Researcher: The surface this nanobody covers, on a glutaredoxin domain-containing protein from Bacillaceae, is made of loops, parts of helices and the edge of a strand.

The target sequence is MKKNYGVTVFTMPHCPACINLKKWLIKENITFTEKDIIKDLKAQKEFEDLSLKYTPTIFIENGEETHKFIGAPIKELEKILLSESSSK

The starting binder is QVQLQESGGGLVQAGGSLRLSCAASGSISGIVRIGWYRQAPGKEREQVAGITSDGETLYADSVKGRFTISRDNDTVYLQMNSLKPEDTAVYYCAAWSVRGGPPWRPLMYWGQGTQVTVSS

Predicted complex (target, then binder):
């Protein structure tokens, strides 16, 4: 059974860390919502309203907790997303 | 550094047209989007239109079908047709750039703004 997390990633074009994060999420079969702050006006507004400054910024939510990370800290993401996930 | 120079604002009657220009100069190779914001008195600044470095155009619902954004080299134009009094605002050219290293950050640059006034 997959974990009950919502994963949201704020990205922009020409961001190597954004590319690497998305590749890792896809490799691990983690469903995520991408919010491209350059190509999506609503994403850009949200990024500004939350006073975010960096891409990638990732939010992981499960109804009880919200985790926020800046950059692509794969080891920390593994602890949250993969510790109870099915093996592949 | 990116410098943005706007021009083309002014006074026009409702139903009229204006064309805004924004010339970008400086370190422009990193720009991923140039566009327009506007701010009316007593309101929040809002996005109006944008054009990405790969040519995609973006419009706010309030201006779709009336405004057209285009780019010629380092100059971006906003053709504003069928103007309404509600379009009265200061219009700002803005550019998004990709700079630096980890953590990666977008940088925004702003022009000084040009007034557009639409009389009824």
């Amino acid at each position: 059974m997959k974990k009950n997390y919502g994963v949201t990633v704020f990205t922009m074009p020409h961001c190597p860390a954004c590319i690497n994060l998305k590749k890792w999420l896809i490799k691990e079969n983690i469903t995520f919502t991408e919010k491209d702050i350059i190509k999506d006006l609503k994403a850009q507004k949200e990024f500004e309203d939350l006073s975010l400054k960096y891409t990638p910024t990732i939010f992981i939510e499960n109804g009880e907790e919200t985790h926020k990370f800046i950059g692509a800290p794969i080891k920390e993401l593994e602890k949250i997303l993969l510790s109870e996930s099915s093996s592949k | 550094q990116v410098q943005l120079q706007e021009s083309g604002g002014g006074l026009v009657q409702a139903g009229g047209s204006l064309r805004l220009s924004c010339a970008a100069s400086g370190s422009i190779s990193g720009i991923v989007r140039i566009g327009w914001y506007r701010q009316a008195p007593g309101k929040e600044r809002e996005q109006v239109a944008g054009i990405t470095s790969d040519g995609e155009t973006l419009y706010a619902d309030s201006v779709k079908g009336r405004f057209t954004i285009s780019r010629d080299n380092d100059t971006v134009y906003l053709q504003m047709n069928s103007l309404k009094p509600e379009d009265t605002a200061v219009y700002y050219c803005a550019a998004w750039s990709v700079r630096g290293g980890p953590p990666w950050r977008p940088l925004m640059y702003w022009g000084q703004g040009t007034q557009v006034t639409v009389s009824s």

Where do they meet?

Modeller: The binder's CDR3 lies across the target's M12 to A17 stretch and its Y54 and T55. CDR1, CDR2 and some framework residues face the target from I38 to K45. Numbering is sequential along each chain, with no antibody scheme. All structures and outcomes here come from computation, and none is experimentally confirmed.

Researcher: What happens to affinity when the first candidate puts P106I into the binder's CDR3?

Modeller: Predicted affinity rises. The proline rests on the target's M12 and I37. Isoleucine leaves M12, keeps I37, reaches F47, K53 and T55, and forms a backbone hydrogen bond with K53. The gain plausibly comes from a branched hydrophobic side chain together with a backbone NH, which proline lacks. This becomes the running best.

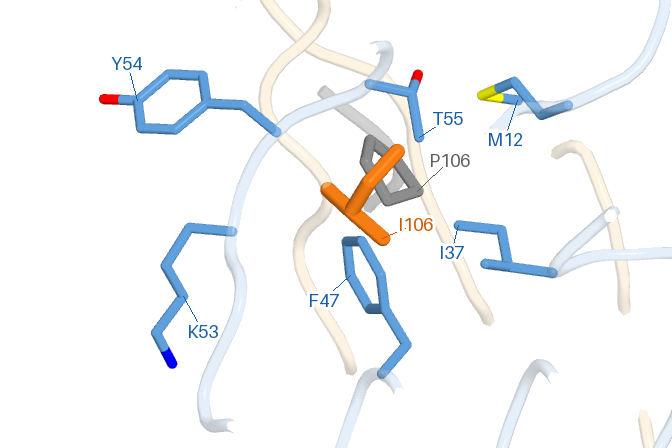
P106I, with the old side chain in gray, the new one in orange, and target residues including I37, F47, K53 and T55 in blue. Each close-up shows one of several predicted models, with close polar atoms joined by dashes; only those that persist from model to model count as bonds in the text.

Researcher: Is W104S, also in CDR3, beneficial, detrimental or neutral?

Modeller: Neutral, by prediction. Serine gives up the tryptophan's packing on the target's M12, H14, C15 and P16 but keeps the backbone hydrogen bond with T55. The large ring seems dispensable. The running best is unchanged.

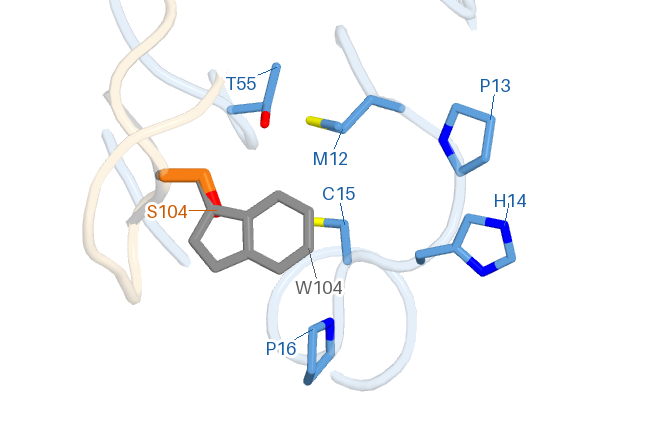
W104S beside target residues M12 to P16 and T55.

Researcher: What is the effect of R33T in CDR1?

Modeller: Negative, and heavily so in the prediction. Arginine lies against the target's I38 and Q44 and hydrogen bonds to Q44. Threonine retains only I38, the binder shifts, and the salt bridge from binder E44 to target K45 disappears. Threonine is probably too short to span this site, and it is not kept.

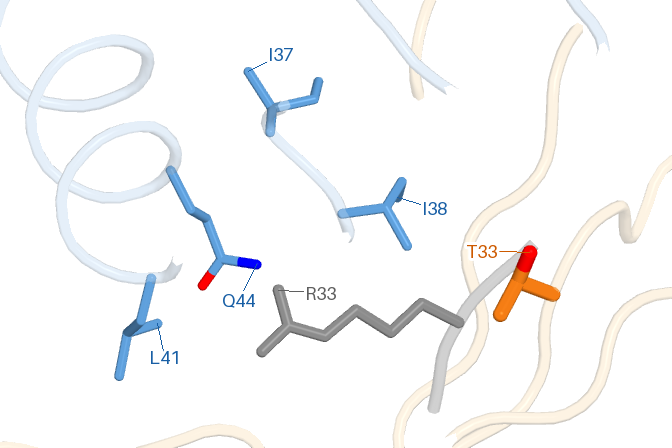
R33T with the target's I37, I38, L41 and Q44.

Researcher: Does V32G+R33L weaken binding?

Modeller: Yes, predicted binding is far weaker, and the pair is dropped. No reliable bound arrangement emerges, so the new contacts are unknown. Glycine has no side chain to replace valine's on the target's M12 and I38, and leucine's side chain cannot hydrogen bond to Q44. Either could be responsible.

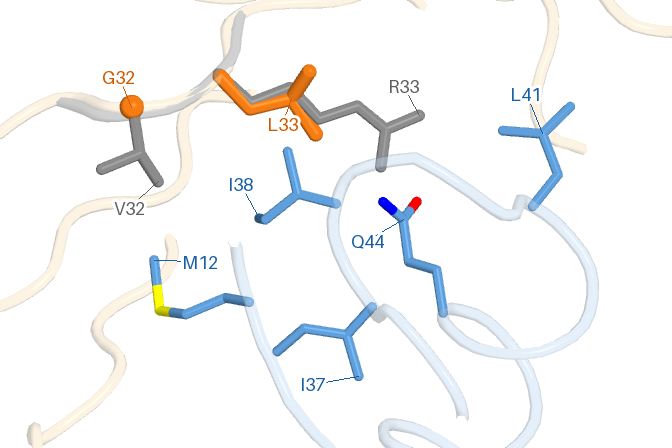
V32G+R33L laid onto the earlier design's pose, near the target's M12, I38 and Q44.

Researcher: How does affinity respond to R33K+P102Y+W104S?

Modeller: It rises sharply in the prediction. Lysine keeps the packing on the target's I38 and the hydrogen bond to Q44, and adds one to the I38 backbone. In CDR3, where proline only grazes the target's A17, tyrosine covers P16 and A17 and hydrogen bonds to N20. Serine again holds the backbone link to T55. Since W104S alone looks neutral, the other substitutions are likelier sources of the gain, though their shares are unknown. All three enter the running best.

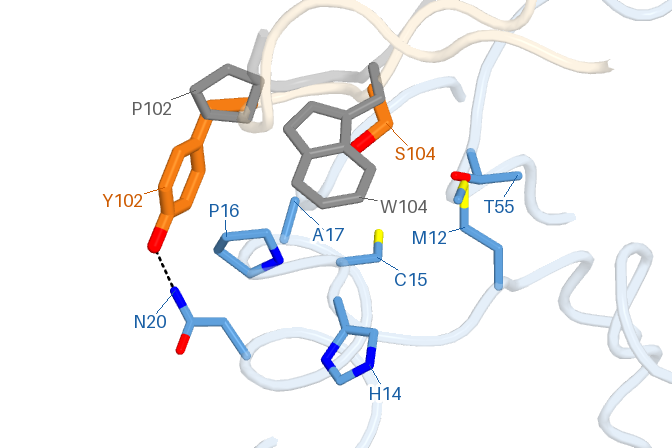
P102Y and W104S with target residues including P16, A17, N20 and T55.

Researcher: Which label fits G100Y in CDR3: beneficial, detrimental or neutral?

Modeller: Beneficial, as modelled. Glycine has no lasting contact, whereas tyrosine settles on the target's M12, H14, C15 and P16. That is the patch the binder's W104 used to cover, so the ring may help by burying it from another position. The substitution is carried forward.

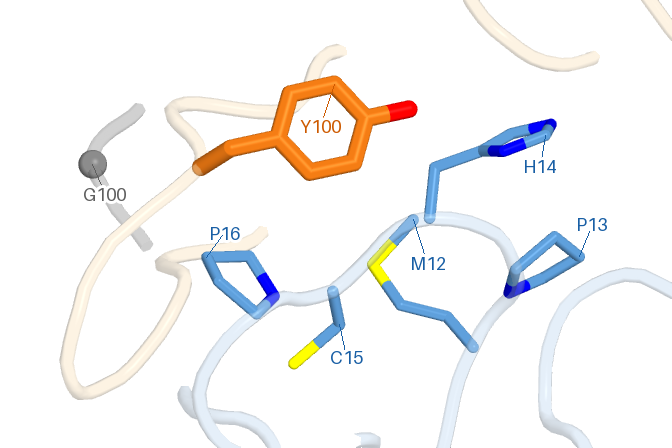
G100Y next to the target's M12 to P16 stretch.

Researcher: And the effect of I34T in CDR1?

Modeller: Neutral, computationally. Neither residue stays in touch with the target, which probably explains why the added polarity matters little. The running best keeps isoleucine.

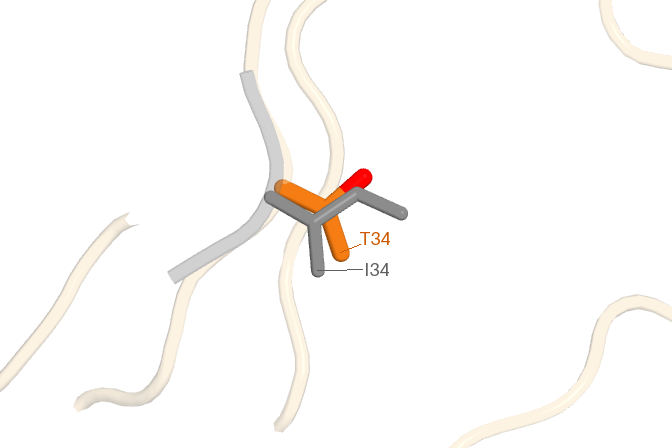
I34T, with no target residue close enough to be drawn.

Researcher: Does K33E weaken binding?

Modeller: Yes, it is predicted to. Glutamate still hydrogen bonds to the target's Q44 but loses both the packing on I38 and the bond to its backbone. Lysine can donate a hydrogen bond to a backbone carbonyl and a carboxylate cannot, so reaching Q44 appears insufficient. Lysine stays.

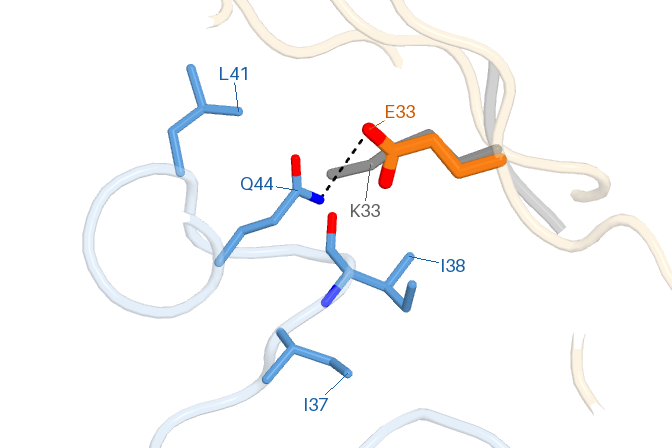
K33E near the target's I37, I38, L41 and Q44.

Researcher: What happens to affinity with S97A in CDR3?

Modeller: Predicted affinity holds steady. Neither serine nor alanine engages the target consistently, so removing the hydroxyl seems to cost nothing. The running best stands.

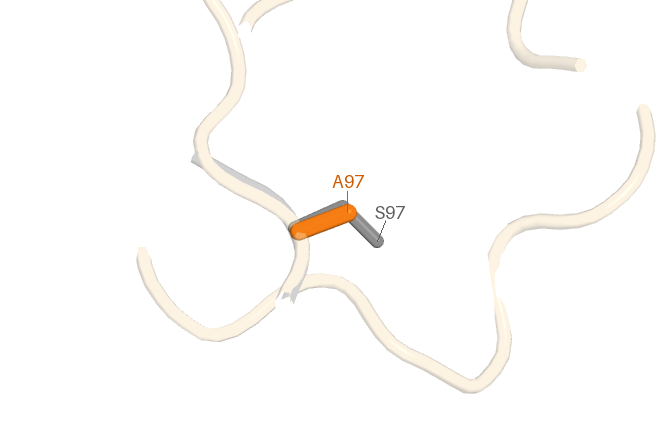
S97A, with no target residue within drawing range.

Researcher: Would you call M108K in CDR3 beneficial, detrimental or neutral?

Modeller: The prediction is neutral. Methionine leans on the target's E48, and lysine forms a salt bridge with it instead. Pairing charges means stripping away some of their water, which may cancel the benefit. It is not adopted.

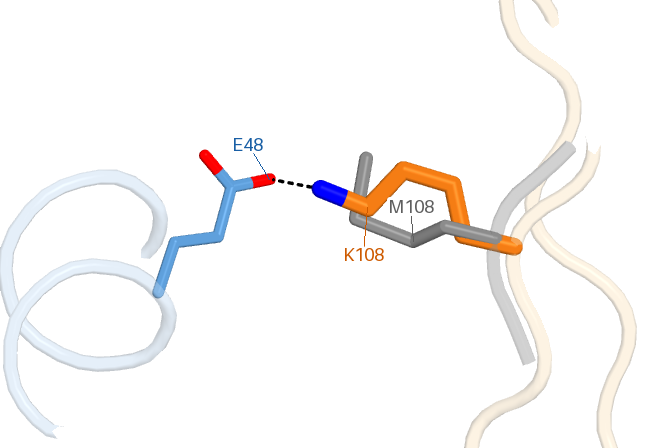
M108K beside the target's E48.

Researcher: What does W96L+S104I in CDR3 do to binding?

Modeller: Positive, according to the prediction. Leucine touches the target's I38 and Q44 just as tryptophan does. Isoleucine keeps serine's contact with C15 and backbone bond with T55, and also reaches M12. Meanwhile binder K33 gains a hydrogen bond to the target's I37 backbone, and binder Y100 lets go of H14 and C15. Medium-sized hydrophobic side chains may fit better together here, but neither can be credited alone. Both join the running best.

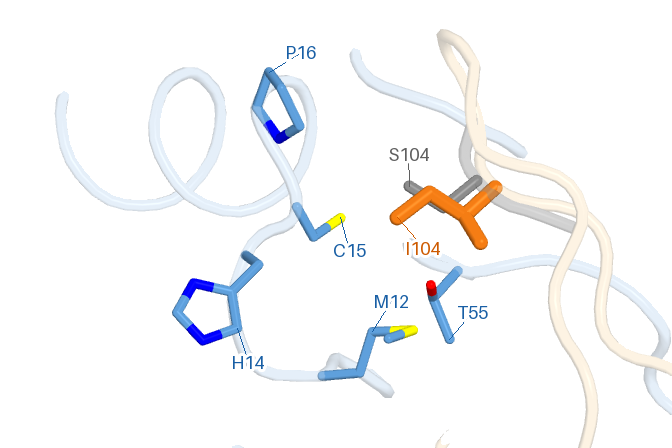
S104I among target residues including M12, C15 and T55.

Researcher: Does Y102R weaken binding?

Modeller: No, predicted binding looks unaffected. Arginine still lies over the target's P16 and A17 but lacks the hydrogen bond to N20, suggesting that this bond contributes little. Tyrosine remains.

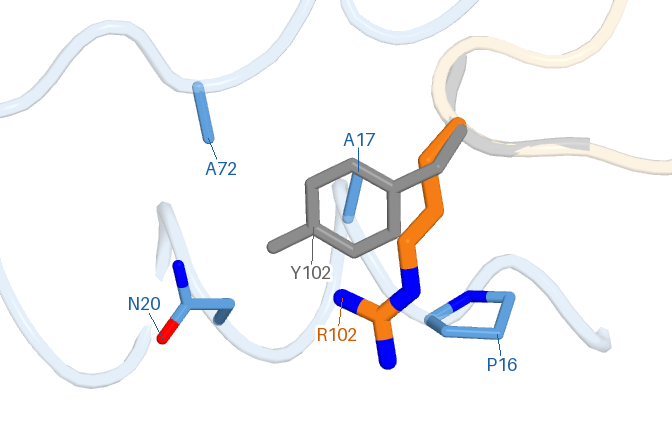
Y102R with the target's P16, A17, N20 and A72.

Researcher: Where does affinity go with Y59F in CDR2?

Modeller: It is expected to stay level. Both rings merely brush the target's L41, so the hydroxyl seems to have no role at the interface. The running best is unchanged.

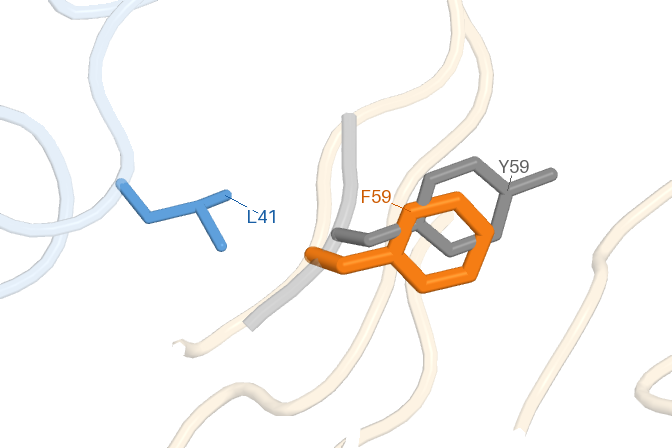
Y59F near the target's L41.

Researcher: Choose a label for V32F+M108V: beneficial, detrimental or neutral.

Modeller: Detrimental, in the prediction. At binder position 32, valine by now hardly meets the target's I38, while phenylalanine presses on M12, H14 and I38. At 108, valine loses methionine's faint contact with the target's Q44 and E48. Binder K33 also loses its bond to the target's I37 backbone, and binder E56 its salt bridge with target K39. The ring may displace its neighbours, but the two effects cannot be separated. Neither substitution is kept.

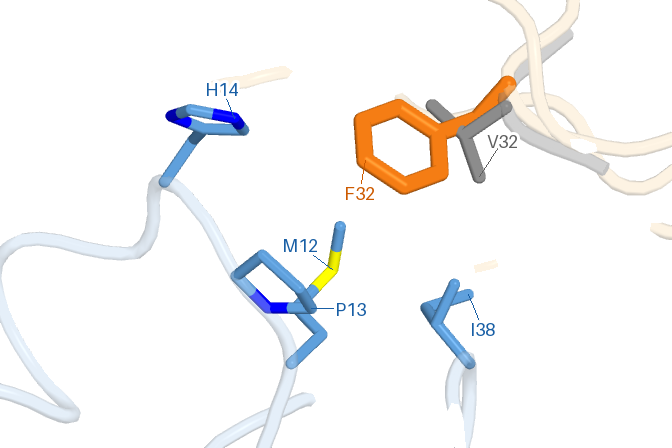
V32F beside the target's M12, P13, H14 and I38.

Researcher: A verdict on the effect of E56D+Y59F+Y102L?

Modeller: Neutral, as computed. In CDR2, the shorter aspartate loses the salt bridge with the target's K39, and phenylalanine again skims L41. Leucine at 102 holds the target's A17 but not P16 or N20. Those lost contacts appear expendable in this design, and the running best stands.

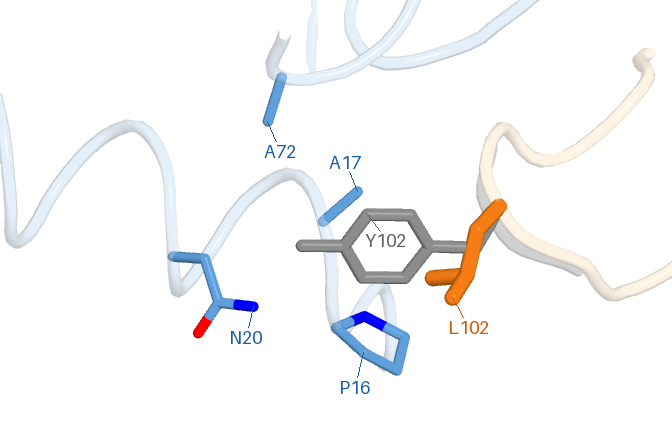
Y102L with the target's P16, A17, N20 and A72.

Researcher: Does V98M+I106R in CDR3 weaken binding?

Modeller: Yes, by a large predicted margin. Methionine extends valine's contact with the target's M12 to I37 and I38. Arginine, however, abandons isoleucine's place against I37, F47, K53, Y54 and T55, along with the K53 backbone bond, and pairs with E48. The binder moves, and its K33 comes off the target's I38. A charge in this largely hydrophobic site is the likelier cause, although V98M may contribute. Both are discarded.

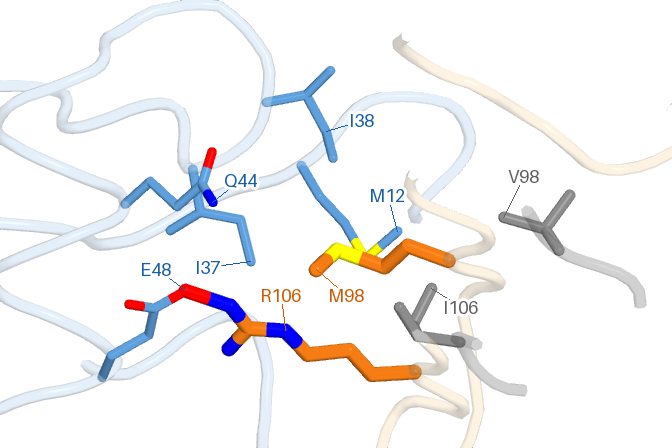
V98M+I106R, with the old binder laid onto the new pose, near the target's M12, I37, I38, Q44 and E48.

Researcher: What happens to affinity with Y102A+R105K in CDR3?

Modeller: The prediction shows little change. Alanine keeps only a glancing contact with the target's A17, and lysine rests on Y54 as arginine does. Position 102 thus seems tolerant by this stage, though that does not show what tyrosine contributed when it first arrived. The running best stays.

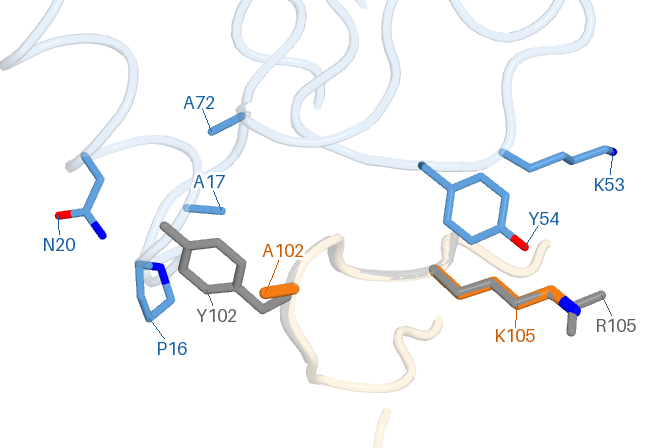
Y102A+R105K with target residues including P16, A17, N20 and Y54.

Researcher: Which design comes out best overall?

Modeller: The one carrying R33K+W96L+G100Y+P102Y+W104I+P106I relative to the start. It has a confidently modelled interface and is predicted to bind far better than the starting nanobody.

Its sequence is QVQLQESGGGLVQAGGSLRLSCAASGSISGIVKIGWYRQAPGKEREQVAGITSDGETLYADSVKGRFTISRDNDTVYLQMNSLKPEDTAVYYCAALSVRYGYPIRILMYWGQGTQVTVSS

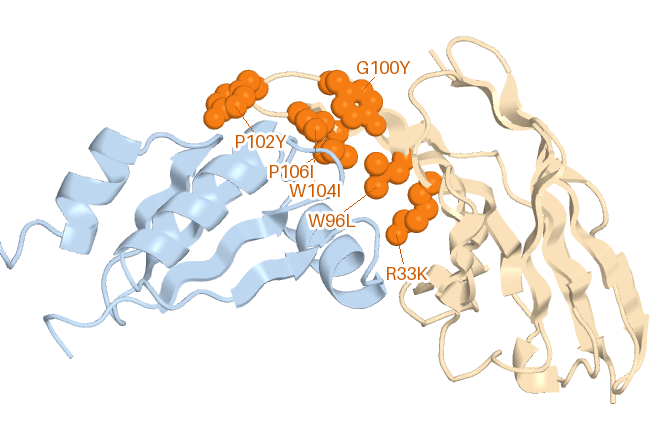
The final complex, with the target in pale blue, the binder in pale orange and the side chains that differ from the start as orange spheres.

Researcher: What does this target want from a binder?

Modeller: The predictions favor two main anchors. Binder position 106 suits a branched hydrophobic residue against the target's I37, F47, Y54 and T55, with its backbone bonded to K53. Binder position 33 suits a long, positively charged hydrogen bond donor, lysine or arginine, spanning the target's I38 and Q44.

They also favor hydrophobic cover on the target's M12 to P16 stretch. Tyrosine at binder position 100 helps when introduced, though it is not among the main final contacts. Isoleucine at 104 is favored together with leucine at 96, and every residue tried at 104 keeps the backbone bond to the target's T55. Binder positions 34, 59, 97, 102 and 105 tolerate the substitutions tried, and salt bridges from 56 or 108 show no clear benefit.

The predictions argue against short or acidic side chains at binder position 33. With less certainty, because these come paired with other substitutions, they also argue against leucine at 33, glycine or a bulky ring at 32, and a charged side chain at 106.